# Swapping side chains in a nanobody against a TANC1-like protein

The target, Protein TANC1-like from Percomorphaceae: MATSKPDILIILLQKLMEEGNLLYKKGKMKEAAQRYQYALRKFPREGFGDDLKAFKDLRVSLYLNLSRCRRKTNVSPSLSVPQTVLCF

The starting nanobody: QVQLQESGGGLVQAGESLRLSCAASGGTISNYNMGWFRQAPGKEREFVASILRGTSTTYAMDFVKGRFTISRDNSKNTLYLQMNSLKPEDTAVYYCAAATLGGFLTSEELADYWGQGTQVTVSS

This is the structural model for those sequences.
Amino acid sequence: MATSKPDILIILLQKLMEEGNLLYKKGKMKEAAQRYQYALRKFPREGFGDDLKAFKDLRVSLYLNLSRCRRKTNVSPSLSVPQTVLCF
Amino acid sequence: QVQLQESGGGLVQAGESLRLSCAASGGTISNYNMGWFRQAPGKEREFVASILRGTSTTYAMDFVKGRFTISRDNSKNTLYLQMNSLKPEDTAVYYCAAATLGGFLTSEELADYWGQGTQVTVSS
Repeated sequence: MATSKPDILIILLQKLMEEGNLLYKKGKMKEAAQRYQYALRKFPREGFGDDLKAFKDLRVSLYLNLSRCRRKTNVSPSLSVPQTVLCF
Repeated sequence: QVQLQESGGGLVQAGESLRLSCAASGGTISNYNMGWFRQAPGKEREFVASILRGTSTTYAMDFVKGRFTISRDNSKNTLYLQMNSLKPEDTAVYYCAAATLGGFLTSEELADYWGQGTQVTVSS
């Protein structure tokens, strides 16, 4: 009902995570990682909604997804890959 | 690899309630982001509600407007969708889905595992 700033932010964060997940499924690991990192920067910093369970749970999900991307990217760090990384 | 089986669908009158179940085997349900989707005749499959892996944190579409509640019983390895105040527009095949990639499971492209679906028909 009454949409507060935390509800709007949760919807935004979920949308950003979904965009990252779609990139991940397409094999675009560097771009997925960048999207997850961008989403992580959008969380509240202090005092406003930062202790809500949904924010804590989504933050954990983002870190796990980012870790998956970094593992896939690190598997191929020795390839001479252009700025657009092929994560396989 | 988890296997999902839905049950609890049926024919009901508008305004009545149903509870759908999704029993999981071959995996522990709390290790997955879970979701319910539905597909009405002639329409694309659409997201209904999701529960985050290992939490009680949920997310649902506005069109259910507090009428549907997703929940999980870890002791029974079962996901639920409680559907109240049913409307004819809710008539659809309801699907349970699971994903390992984090975040609410809101897009069918992101689902790794699907049940076979259970028919819900709401008559006026």

The site is helical and includes target residues Q14, E18, N21 and K25 in one stretch and D57, L58, N65 and R68 in another. The binder's CDR2 loop sits by target D57, while CDR3 spans both stretches. Numbering is sequential along each chain, not by an antibody scheme. All structures and outcomes here are computed, not measured.

Each candidate modifies the current lead, initially the starting nanobody, and its swaps are dropped unless stated otherwise.

## CDR2 and the CDR3 residues near target Q14

It seems that L52F with Y59T, both in CDR2, is highly unfavorable to predicted binding. Binder L52 rests against target D57, and binder Y59 grazes target I11. The candidate cannot be placed reliably on the target, so neither swap can be singled out.

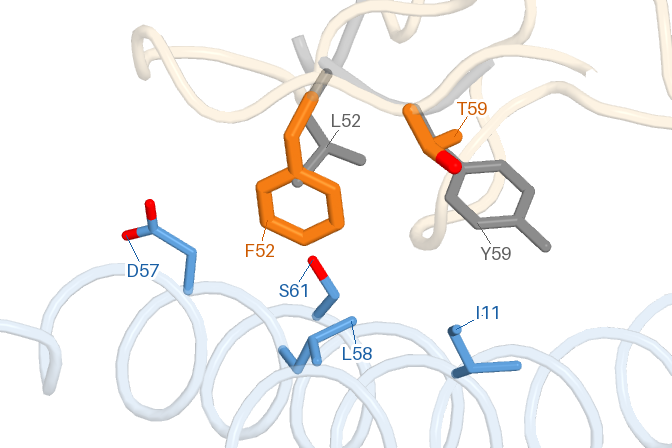
Binder swaps L52F and Y59T, with old side chains gray, new ones orange, and target I11, D57, L58 and S61 blue. Each close-up shows one of several predicted models, with close polar atoms joined by dashes; the text goes by what most predictions agree on, which may be fewer bonds.

The way I see it, L52F with F104N is a large loss for predicted binding. In CDR3, F104 lies against target Q14 and L58 and hydrogen-bonds to that glutamine through its backbone. No dependable complex emerges. Asparagine may be a poor substitute for the nonpolar ring, but L52F, shared with the previous candidate, could also be responsible.

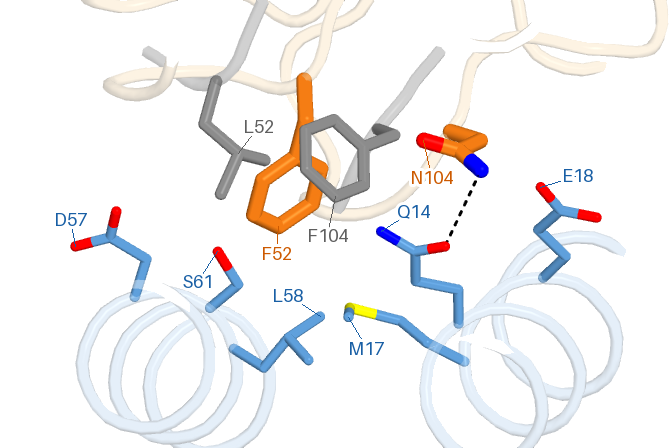
Binder swaps L52F and F104N with target Q14, M17, D57 and L58.

Should T57A be made, recognition of the target is expected to deteriorate. In CDR2, T57 touches target A54 and hydrogen-bonds to target D57. Alanine lacks the hydroxyl and only brushes the aspartate, which probably explains the decline. Binder T106 also loses its hydrogen bond to target Q14.

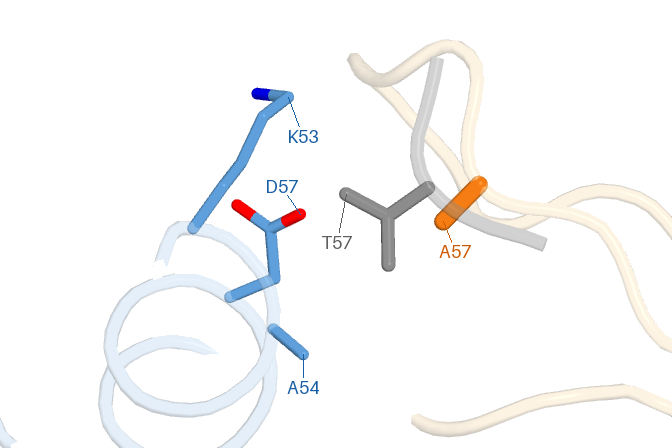
Binder swap T57A with target K53, A54 and D57.

Carrying R53A and T106V, the binder is predicted to bind better than the current lead. In CDR2, R53 puts a positive charge near target R68, whereas alanine makes no lasting contact. In CDR3, T106 hydrogen-bonds to target Q14 and E18, whereas valine simply leans on the glutamine. Binder L52 now reaches target L58, and the backbone of binder S107 bonds to target E18. Relief of charge repulsion is a plausible cause, though the swaps are not tested separately. Both are carried forward.

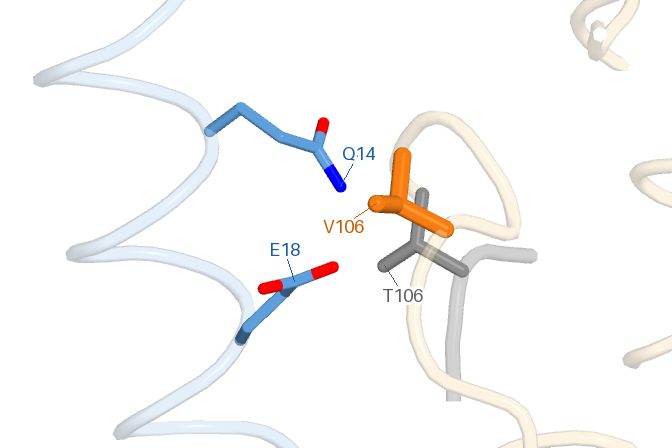
Binder swap T106V with target Q14 and E18.

## CDR3 beside target N21 and K25

It seems that G102T with D112T, placed in the current lead, is very unfavorable to modelled binding. The backbone of binder G102 hydrogen-bonds to target N21 and N65, and binder D112 forms a salt bridge with target K25. The candidate finds no convincing fit. Crowding by a branched side chain at 102 and loss of charge at 112 are both possible causes.

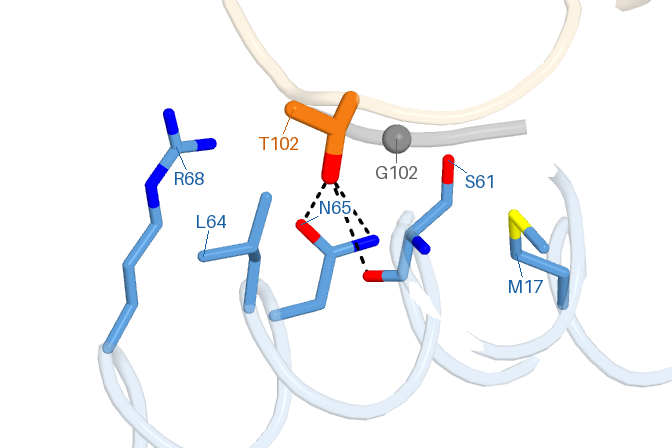
Binder swap G102T with target M17, S61, N65 and R68.

## CDR2 beside target D57 and I11

The way I see it, T57A, now alongside A53 and V106, is a large predicted loss for binding. Here binder T57 hydrogen-bonds to target K53 as well as D57, and with alanine the binder's placement becomes uncertain. The swap hurts in both backgrounds, suggesting that threonine helps anchor CDR2.

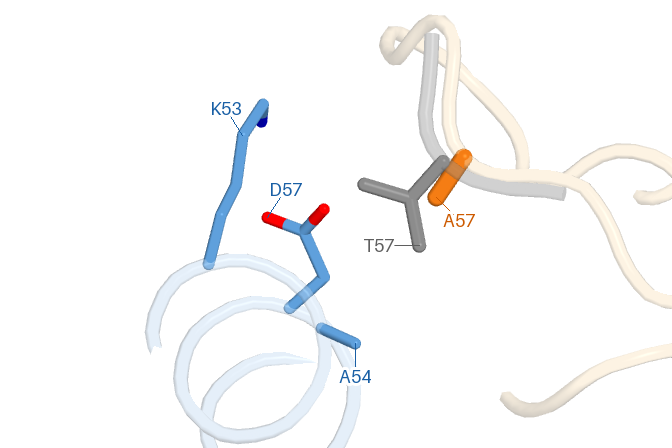
Binder swap T57A beside target K53, A54 and D57.

Should T55S be made, computed recognition will deteriorate. Binder T55 presses against target D57, and serine trades that contact for a hydrogen bond. Meanwhile, binder T57 and V106 lose their close fit with target D57 and Q14, respectively. Threonine's methyl group may be worth more here than the new bond.

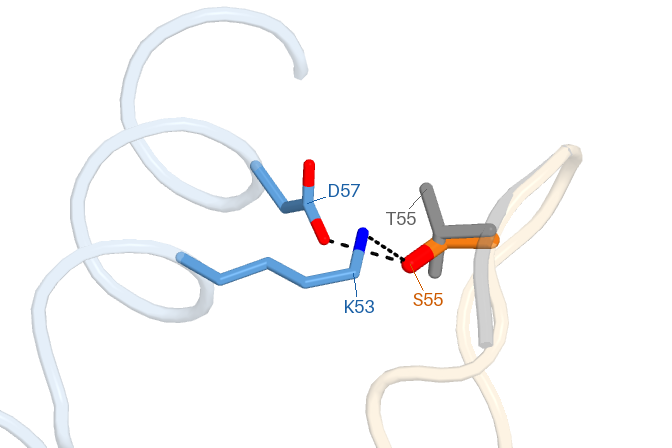
Binder swap T55S with target K53 and D57.

Carrying Y59F, the binder is expected to bind much like the current lead. Binder Y59 sits against target I11, and phenylalanine touches both that residue and target I10. The hydroxyl appears dispensable beside these nonpolar side chains, but removing it brings no clear benefit, so tyrosine stays.

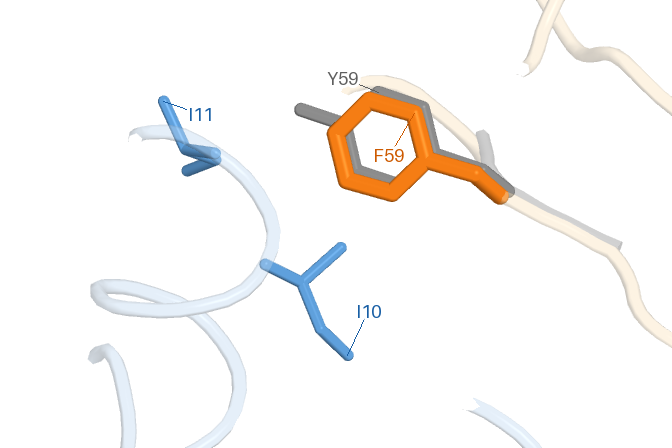
Binder swap Y59F with target I10 and I11.

## CDR3 around target N21 and N65

It seems that G102L with L110G is strongly unfavorable to predicted binding. This pair adds bulk where the binder's backbone meets target N21 and N65, and removes a leucine that covers target E18, N21 and L22. Either could do harm, and there is no trustworthy model of the complex to distinguish them.

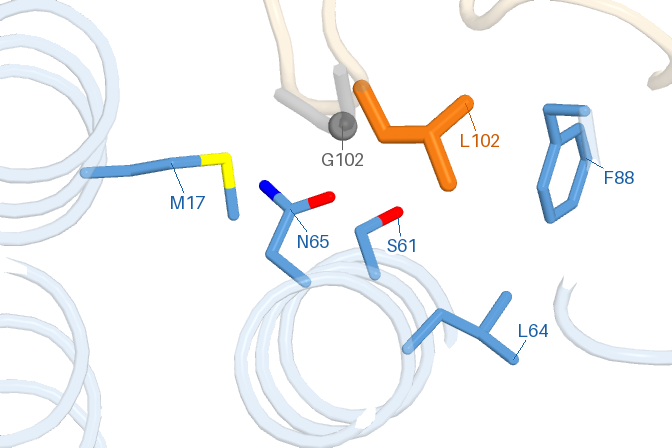
Binder swap G102L with target M17, S61, L64 and N65.

The way I see it, G102S alone is a large loss for modelled binding. Serine keeps the backbone bonds to target N21 and N65, touches target S61 and hydrogen-bonds to target R68. Elsewhere, however, binder L52 and T57 loosen against target L58 and D57, and binder S107 loses its backbone bond to target E18. The local gains may come at the expense of the overall fit.

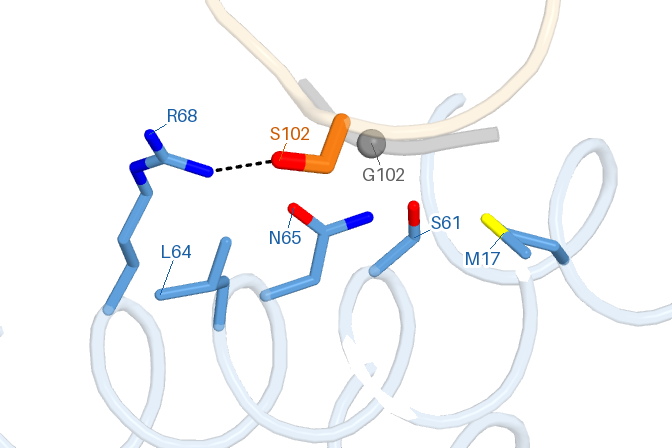
Binder swap G102S with target S61, N65 and R68.

Should G102R be made, recognition is predicted to deteriorate. Arginine keeps the same backbone bonds and stretches along target S61, L64 and N65, while binder L52 slips off target L58. It costs less than serine, so size alone is not the explanation. Perhaps glycine permits a loop shape that other residues strain.

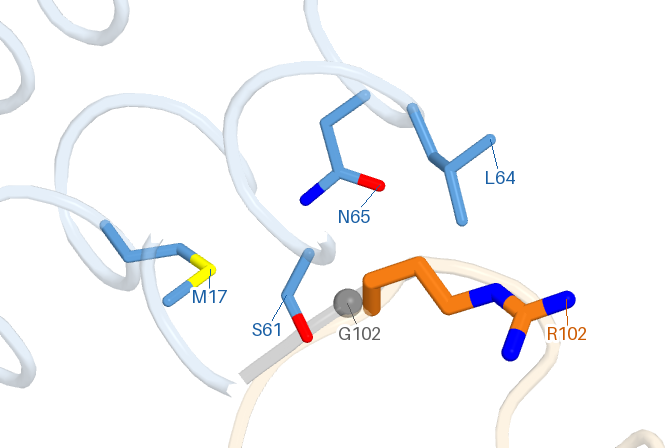
Binder swap G102R with target S61, L64 and N65.

## The target's Q14 to K25 helix and the interface rim

Carrying L52T and V106N, the binder is expected to bind far worse than the current lead. Binder L52 contacts target D57 and L58, and binder V106 contacts target Q14. With both made polar, no reliable arrangement is found. Lost nonpolar contact at either position could be the reason.

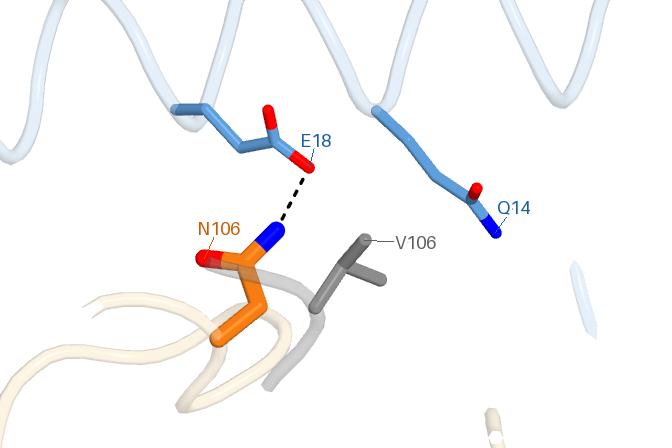
Binder swap V106N with target Q14 and E18.

It seems that L110I with D112F is highly unfavorable to computed binding. Isoleucine reshapes the side chain lying over target E18, N21 and L22, and phenylalanine cannot form a salt bridge with target K25. The new contacts are too uncertain to show which change matters more.

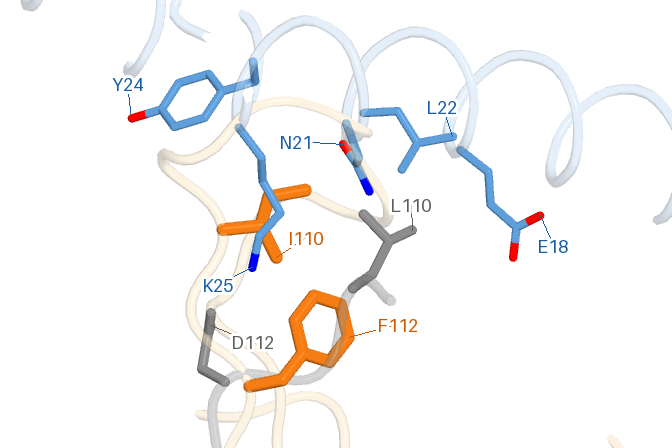
Binder swaps L110I and D112F, laid onto the earlier design's pose, with target E18, N21, L22 and K25.

The way I see it, N31S in CDR1 with A53L in CDR2 is a large predicted loss. Neither position touches the target consistently, before or after, so direct contacts do not explain the result. Farther away, binder V106 parts from target Q14, and binder S107 loses its backbone bond to target E18.

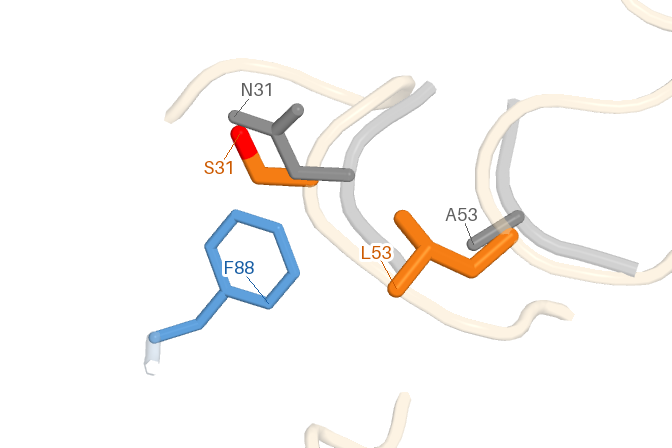
Binder swaps A53L and N31S with target F88.

Should L101F and D112N be made, recognition is expected to deteriorate sharply. In CDR3, L101 nestles against target N21, Y24 and K25, and phenylalanine keeps all but the lysine. Neutral asparagine at binder position 112 gives up the salt bridge to that same lysine. Letting go of target K25 is a plausible cause, to which both swaps contribute.

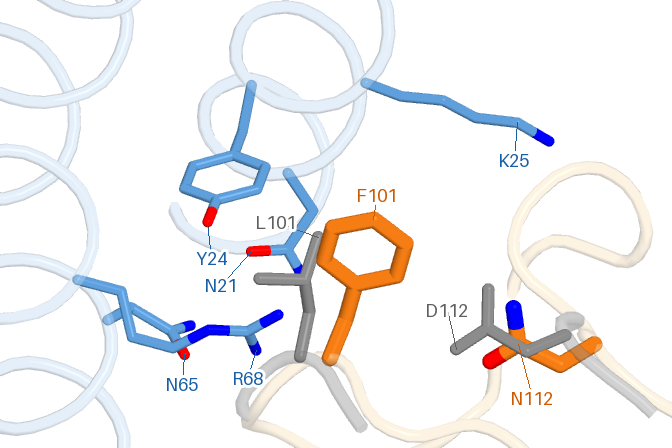
Binder swaps L101F and D112N with target N21, Y24 and K25.

Carrying L110G alone, the binder is predicted to bind far worse than the current lead. Glycine gains a backbone hydrogen bond to target K25 but gives up leucine's contact with target E18, N21 and L22. The backbone bond between binder S107 and target E18 also disappears. The new bond apparently cannot replace a well-fitted nonpolar side chain.

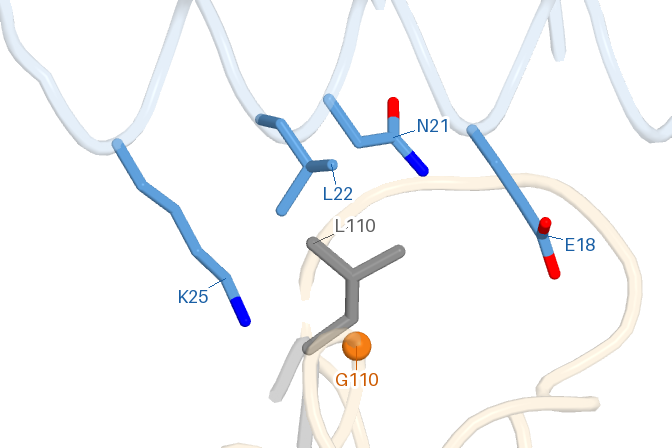
Binder swap L110G with target E18, N21, L22 and K25.

It seems that V106R, placed in the current lead, is favorable to predicted binding. Like valine, arginine lies against target Q14, and it adds a salt bridge with target E18. The charge pairing probably outweighs the hydrogen bonding that binder S107 loses with that glutamate. This swap is kept.

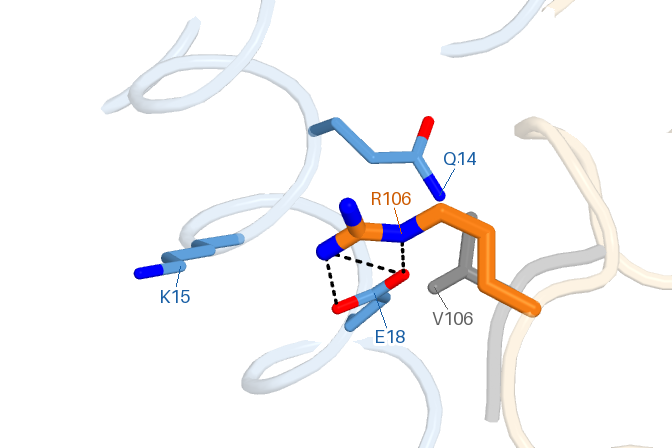
Binder swap V106R with target Q14, K15 and E18.

## The whole interface

The best design overall: QVQLQESGGGLVQAGESLRLSCAASGGTISNYNMGWFRQAPGKEREFVASILAGTSTTYAMDFVKGRFTISRDNSKNTLYLQMNSLKPEDTAVYYCAAATLGGFLRSEELADYWGQGTQVTVSS

It differs from the start by R53A and T106R and is predicted to bind far better, though the modelled interface is only moderately certain.

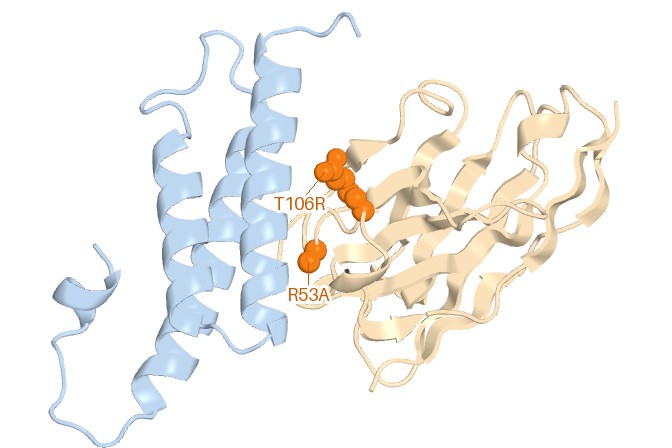
The final complex, with the target pale blue, the binder pale orange, and side chains that differ from the start as orange spheres.

In CDR3, the predictions favor glycine at 102 beside target N21 and N65, leucine at 110 over target E18, N21 and L22, and arginine at 106 paired with target E18. Binder L101, F104 and D112 supply nonpolar contact and a negative charge for target K25. They look worth keeping, though they are only swapped in combination with other changes.

In CDR2, the predictions favor threonines at 55 and 57 against target D57 and accept either tyrosine or phenylalanine at 59. Paired swaps give more tentative support to leucine at 52 and a small, neutral residue at 53. The models argue against trimming well-fitted side chains, replacing binder G102 and, less certainly, placing positive charge near target R68. They also caution against chasing a new hydrogen bond at the expense of contacts elsewhere.